Designing a minibinder against protein ninG

A glutamine in a loop of the target, protein ninG, stands out at this site: its side chain and backbone both hydrogen bond to the middle helix of a 64-residue, three-helix minibinder. All structures and binding outcomes here are computational predictions, not experimental measurements.

Target sequence: MRVKSLKPKKCKSCGVEFIPTNSLQKVCSPKCAIELARKNAQEAHSNAEKKKLKERKAKLKDSDRGHWLRLLQREVNKFIRLRDKGKPCIACGAPWKPSFQASHFIPQGRSSFLRFHEDNIHSGCIRCNLFVGGGNIHGYRPRLVDKIGSEKVEWLEENQHQTKKWEIAELKEMIKLYRAKIKALEGAN

Starting binder: QSFVDGLSDEELWAYELMRIYYAFMGIDDFAGLDENFYDFFDNFDFDDEEFLQLILDELEELFQ

In silico complex, binder last:
Amino acid sequence: MRVKSLKPKKCKSCGVEFIPTNSLQKVCSPKCAIELARKNAQEAHSNAEKKKLKERKAKLKDSDRGHWLRLLQREVNKFIRLRDKGKPCIACGAPWKPSFQASHFIPQGRSSFLRFHEDNIHSGCIRCNLFVGGGNIHGYRPRLVDKIGSEKVEWLEENQHQTKKWEIAELKEMIKLYRAKIKALEGAN
Amino acid sequence: QSFVDGLSDEELWAYELMRIYYAFMGIDDFAGLDENFYDFFDNFDFDDEEFLQLILDELEELFQ
Repeated sequence: MRVKSLKPKKCKSCGVEFIPTNSLQKVCSPKCAIELARKNAQEAHSNAEKKKLKERKAKLKDSDRGHWLRLLQREVNKFIRLRDKGKPCIACGAPWKPSFQASHFIPQGRSSFLRFHEDNIHSGCIRCNLFVGGGNIHGYRPRLVDKIGSEKVEWLEENQHQTKKWEIAELKEMIKLYRAKIKALEGAN
Repeated sequence: QSFVDGLSDEELWAYELMRIYYAFMGIDDFAGLDENFYDFFDNFDFDDEEFLQLILDELEELFQ
């Protein structure tokens, strides 16, 4: 039971005083959350900050496996969005929108082995992808069975705790592969 | 917070957004948030401003 009143804060977006529901809350409403997110996104793309970050990343990150993992995941995710363009949300069945996300059935944080597996990633709406573990996990599995068959889904589940140390050279080759796959899909459309 | 200490500026931006949405919905499972953060983050392509704005527009619509 949550009975303690937290101290008032000023909303980081609009400046209006509000009583937060938890100590980590920085904005008074979801609308203000989006406004703050847009502001932060614009600042991250500013010439000076973006250039400094890019130069630091280049100097320090060539040997950084995490950098290459995230770059590959962005390419795989882009491929998945193109592959599944026009299909309903894998988790809830909502009609396709251009904002649909690549959504992992087995989260990449649970299985580094499955994080790039094409049977483990399907297009879904932002709401379903944002609220992992919410009510939409129920819808994902049945729709996935309908899409790829129970045998493949069971295989994913049997391997859901497997890990793999991806080597940087391997990641670089896979990035080239997925960029080519993306071009092929864009050319067929 | 040891998970947050390792995040880049772009990662912190997305983590804060995800945390704000969780807070608004009354979800306080931070272990689940950390496990699933990169599934959410890796859909933000900061080199594709049109797609990024499309994502932000859709998130804004969620709360209408």

That glutamine is Gln108. Each variant is built on the best design so far, called the reference, which is initially the starting binder. Replacements are always in the binder and carry forward only when they improve on the reference.

The first variant is F30I+E35P+F44L. Binder Glu35 packs against target Gly109 and forms a salt bridge with Arg110, while Phe30 has no steady partner and Phe44 grazes target Arg74. The result is expected to be a weaker binder. Pro35 meets target Pro107 instead. Losing the salt bridge may matter, though the three replacements cannot be separated.

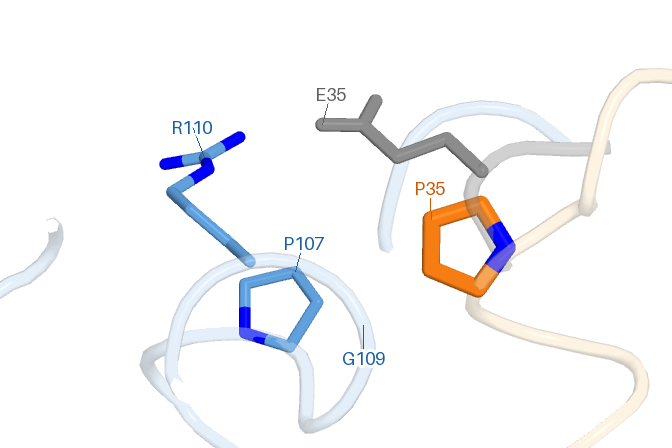
E35P near target Pro107, Gly109 and Arg110, with the old side chain gray, the new one orange and target residues blue. Dashes in these pictures mark polar contacts in a single prediction; the text counts only contacts that most of the models share.

In I20N+N43T+E61K, Ile20 starts against target Ala33, Asn43 touches target Gln101 and hydrogen bonds to the Ala102 backbone, and Glu61 skims target Lys97. A much weaker binder is expected. No reliable pose emerges, so lost hydrophobic packing and hydrogen bonding are only candidate explanations.

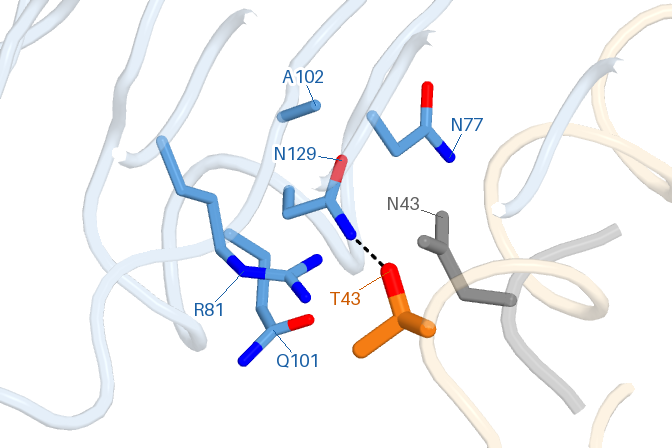
N43T with target Asn77, Arg81, Gln101, Ala102 and Asn129.

F63L trims a ring resting on target Pro30. Predicted binding is essentially unchanged. Leu63 reaches the same proline, suggesting that this contact does not need an aromatic group.

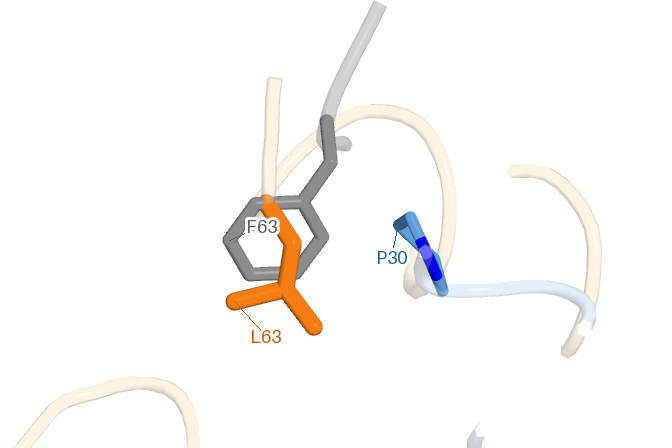
F63L beside target Pro30.

A14I enlarges a first-helix residue with no steady target contact. This variant is expected to bind more weakly. Ile14 finds no partner either, but the pose shifts and binder Asp39 loses its hydrogen bond to the target's Gln108 backbone. The added bulk may disturb the binder's own packing.

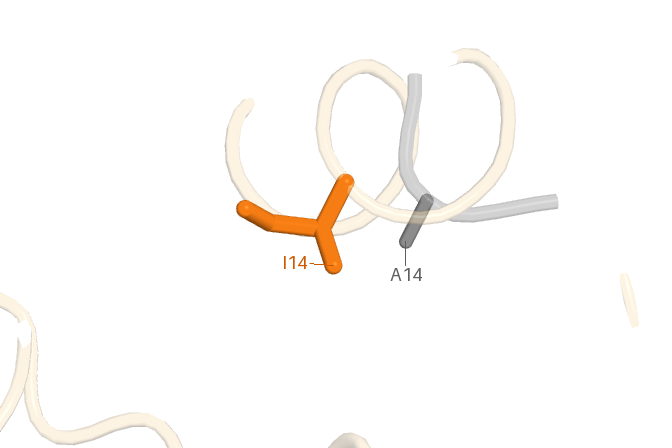
A14I, with no target residue close enough to draw.

Next is W13E+D39N+D42S. Trp13 lies against target Ala37 and Ala41, both aspartates hydrogen bond to target Gln108, and Asp42 also pairs with target Arg115. The prediction is a far weaker binder, with no dependable pose. Exchanging a broad ring for a charge could be costly, but no single replacement can be blamed.

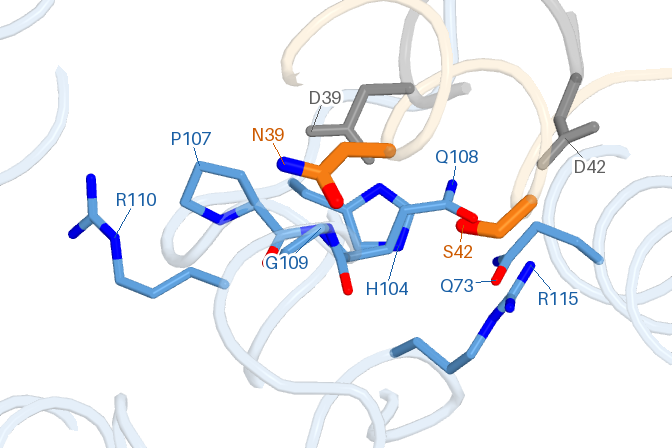
D42S and D39N laid onto the earlier pose, near target Gln73, His104, Gln108 and Arg115.

D39N+D47E+E58Q alters Asp39, which touches target His104, Pro107 and Gln108, and Glu58, which pairs with target Lys97. Binder Asp47 has no regular partner. The combination is expected to be a weaker binder. Asn39 still hydrogen bonds to target Gln108, though no longer to its backbone, and Gln58 trades the salt bridge for a hydrogen bond to target Ser99. Neutral amides may suit this basic surface less well than acids.

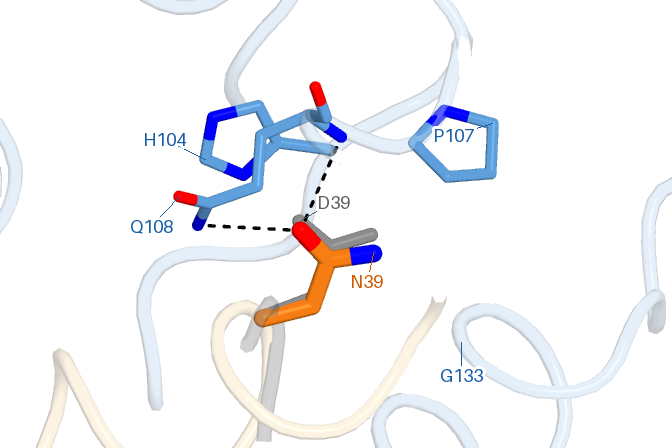
D39N among target His104, Pro107, Gln108 and Gly133.

With E49Y+D57Q+E58S, the original Glu49 brushes target His45, while Asp57 and Glu58 form salt bridges with target Arg38 and Lys97, respectively. Expected binding is much weaker. The complex cannot be modeled with confidence, but removing both charge pairs is a plausible cause.

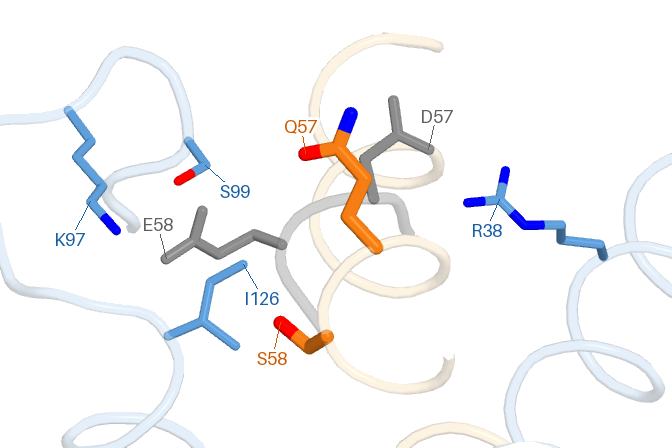
E58S and D57Q laid onto the earlier pose, with target Arg38, Lys97, Ser99 and Ile126.

D45E lengthens a loop acid that has no lasting target contact. It is expected to give a weaker binder. Glu45 gains packing against target Lys78 and a salt bridge with Arg81, so the contacts do not explain the decline.

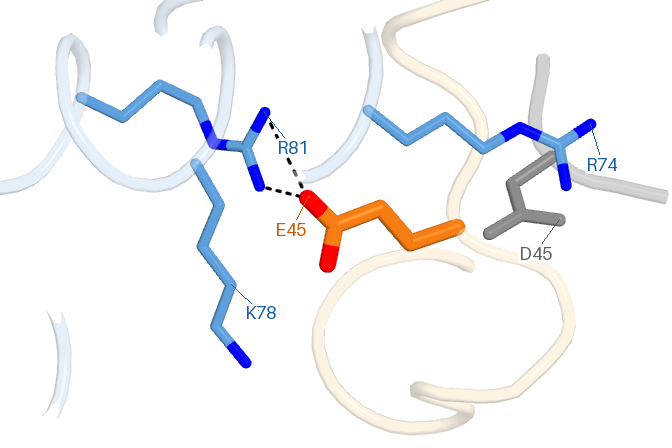
D45E near target Arg74, Lys78 and Arg81.

F51N removes a ring lying against target Arg81 and Ser99. This one is expected to bind about as well as the reference. Asn51 hardly reaches Arg81, but binder Leu52 and Leu56 pick up target Ala41 and Ala37, which may compensate.

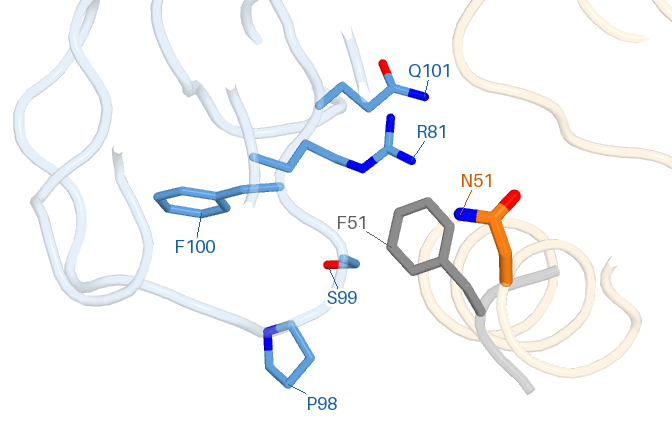
F51N with target Arg81 and Pro98 through Gln101.

L62D puts an acid where leucine leans on target Arg127. Predicted strength stays about level. Asp62 only grazes the arginine, forming no salt bridge. New packing by binder Met18 and Tyr22 against target Leu130 may offset the lost contact.

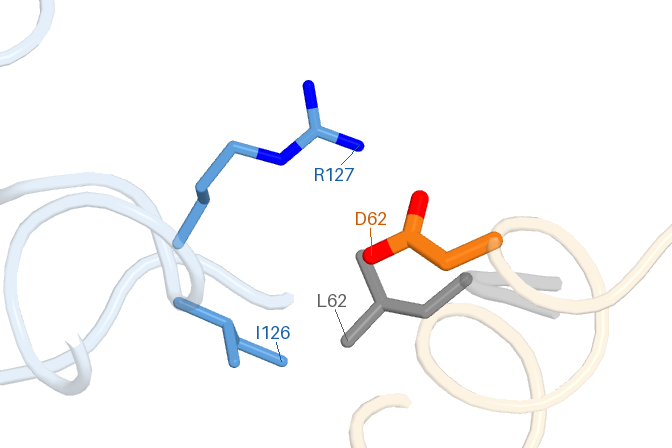
L62D beside target Ile126 and Arg127.

In E11I+E16R+D47F, Glu11 initially pairs with target Arg70, Glu16 touches target Lys26, and Asp47 lacks a steady contact. A far weaker binder is expected, and its placement is uncertain. Removing three acids while adding an arginine probably spoils the charge match with this basic site.

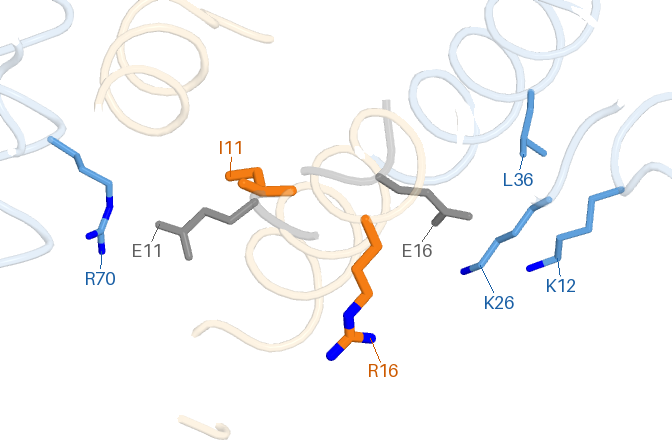
E16R and E11I laid onto the earlier pose, with target Lys12, Lys26, Leu36 and Arg70.

F41D changes a middle-helix ring that scarcely meets target Arg70. The variant is expected to be a much weaker binder, with no trustworthy pose. So faint a contact hardly accounts for that. Phe41 may instead support the binder's core, where a charge would be poorly tolerated.

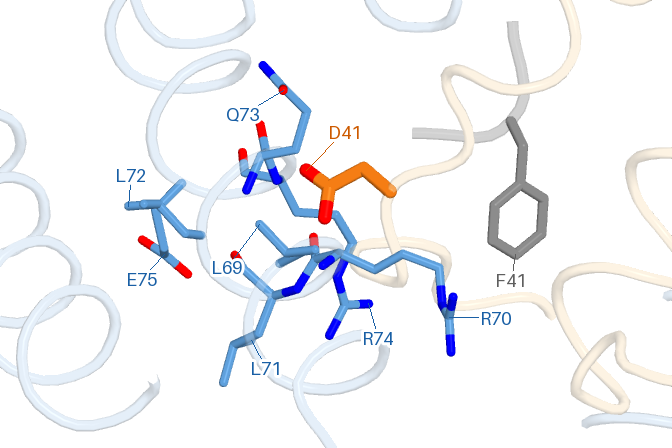
F41D laid onto the earlier pose, alongside target Leu69 through Glu75.

E11S+F30L+D45G replaces the partner of target Arg70 and two loop residues without steady contacts. Binding is predicted to be much weaker. None of the new residues holds on to the target, and binder Trp13 and Asp39 lose some contacts. The missing salt bridge or a looser loop could contribute.

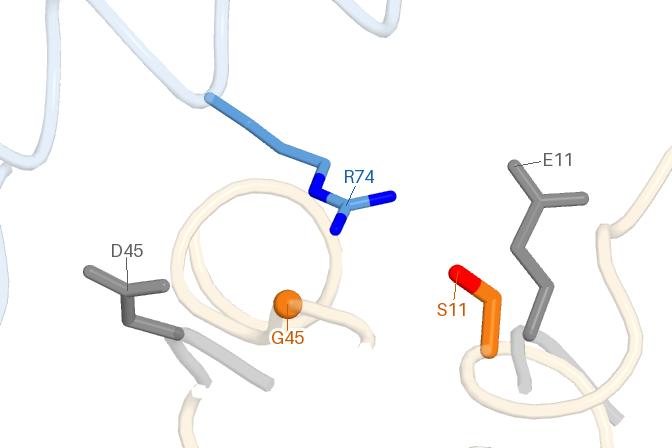
E11S and D45G with target Arg74, the old binder laid onto the new pose.

N36Y enlarges a residue in glancing contact with target Pro107 and Val132. The expectation is a weaker binder. Tyr36 packs against both, plus target Gly133 and Gly134, while binder Asp39 loses touch with Pro107. The ring may crowd its neighbors, although the contacts do not settle this.

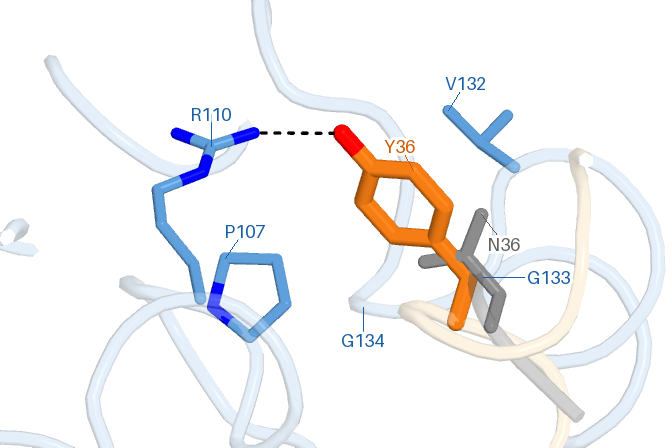
N36Y near target Pro107, Arg110 and Val132 through Gly134.

I20L+Y21L+F51W changes Ile20 at target Ala33, Tyr21 at target Ile34 and Leu130, and Phe51 at target Arg81 and Ser99. This variant is expected to be a stronger binder and becomes the reference. Leu20 adds target Gln25 and Val27, Leu21 keeps Ile34, and Trp51 retains both partners. Binder Tyr22 now packs against target Leu130. A better hydrophobic fit seems likely, but the credit belongs to the set.

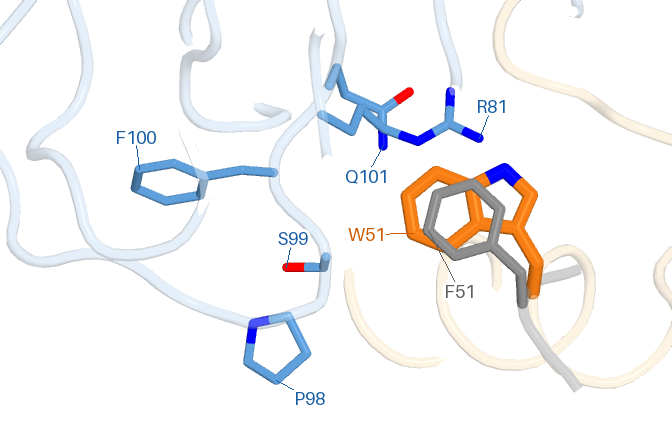
F51W with target Arg81 and Pro98 through Gln101.

On that reference comes D45Y+W51N+L54I. Asp45 lightly touches target Arg74, Trp51 covers target Arg81 and Ser99, and Leu54 sits on target Pro98 and Ser99. Weaker binding is expected. Tyr45 packs against Arg74 and Ile54 keeps its partners, but Asn51 makes little contact. Losing the indole may hurt, though asparagine was tolerated here earlier and the other replacements could be responsible.

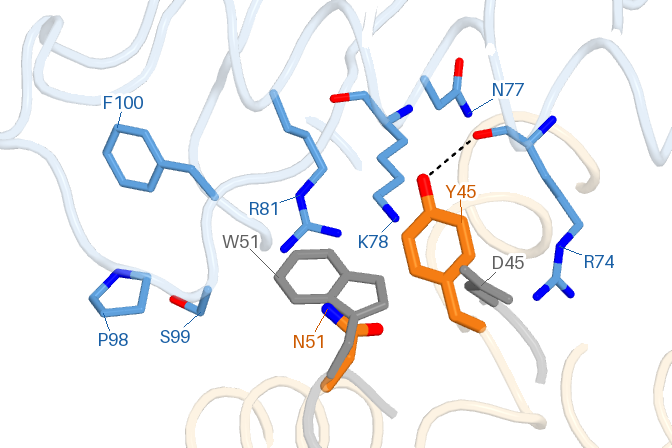
D45Y and W51N near target Arg74, Arg81, Pro98 and Ser99.

D42S alone shortens a residue that touches target Gln73, hydrogen bonds to Gln108 and, through its own backbone, Asn77, and pairs with Arg115. A stronger binder is expected, so the replacement joins the reference. Ser42 gives up the salt bridge, keeps the rest and adds a hydrogen bond to target Asn77. A small hydroxyl apparently fits better among these amides, which suggests that the other replacements drove the decline in W13E+D39N+D42S.

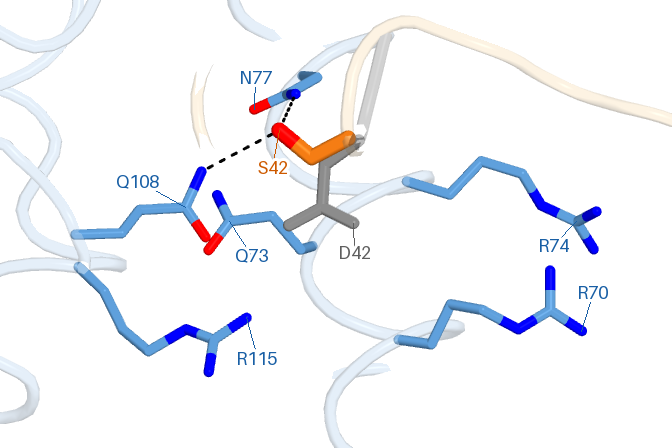
D42S among target Gln73, Asn77, Gln108 and Arg115.

L54A cuts back the side chain on target Pro98 and Ser99. It is expected to make a far weaker binder. Ala54 keeps only Pro98, the pose shifts, and binder Asp9 loses target Ala44 and Asn47. Leucine's bulk probably helps seat the whole binder.

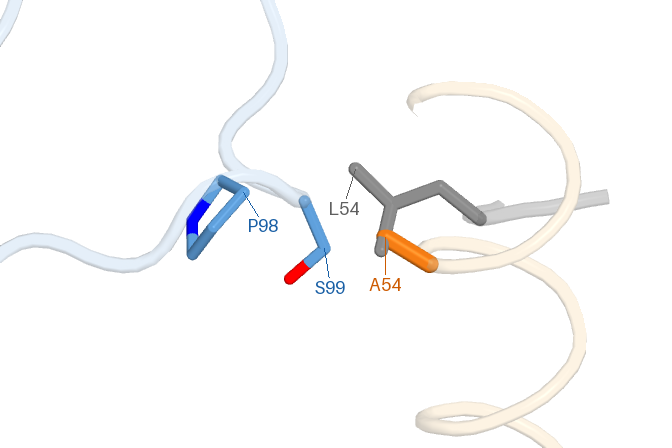
L54A beside target Pro98 and Ser99.

The best design is I20L+Y21L+D42S+F51W, which has a confidently modeled interface and is expected to be a much stronger binder than the start.

Final binder: QSFVDGLSDEELWAYELMRLLYAFMGIDDFAGLDENFYDFFSNFDFDDEEWLQLILDELEELFQ

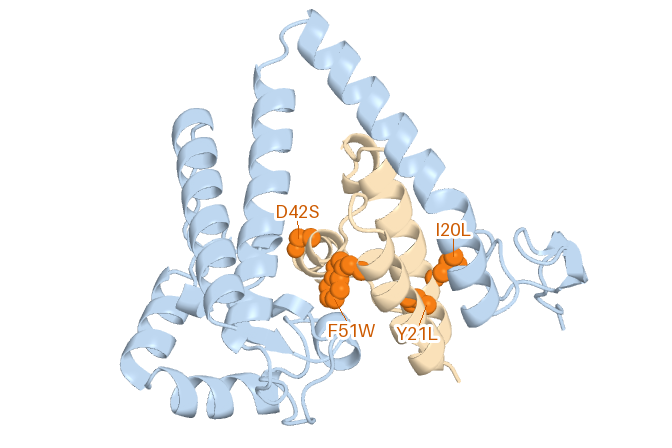
The final complex, with the target pale blue, the binder pale orange and side chains that differ from the start as orange spheres.

Against this target, the predictions favor a hydrophobic first-helix face, with binder Trp13, Leu17, Leu20, Leu21 and Phe24 along target Val27 through Ala44, and binder Tyr22 and Met25 on target Leu130. Around target Gln108, they favor the compact hydrogen-bonding side chains of binder Asp39 and Ser42. The third helix does best with leucine's bulk at position 54, while the benefit of Trp51 is not isolated and positions 62 and 63 tolerate the replacements tried.

The models also favor keeping acids opposite the target's basic residues: binder Glu16, Glu35, Asp57 and Glu58 face target Lys26, Arg110, Arg38 and Lys97, respectively, though the evidence comes from combined replacements. They argue against stripping several acids at once, putting an acid in place of binder Phe41, or enlarging binder Ala14, Asn36 or Asp45, even when the larger side chain adds contacts.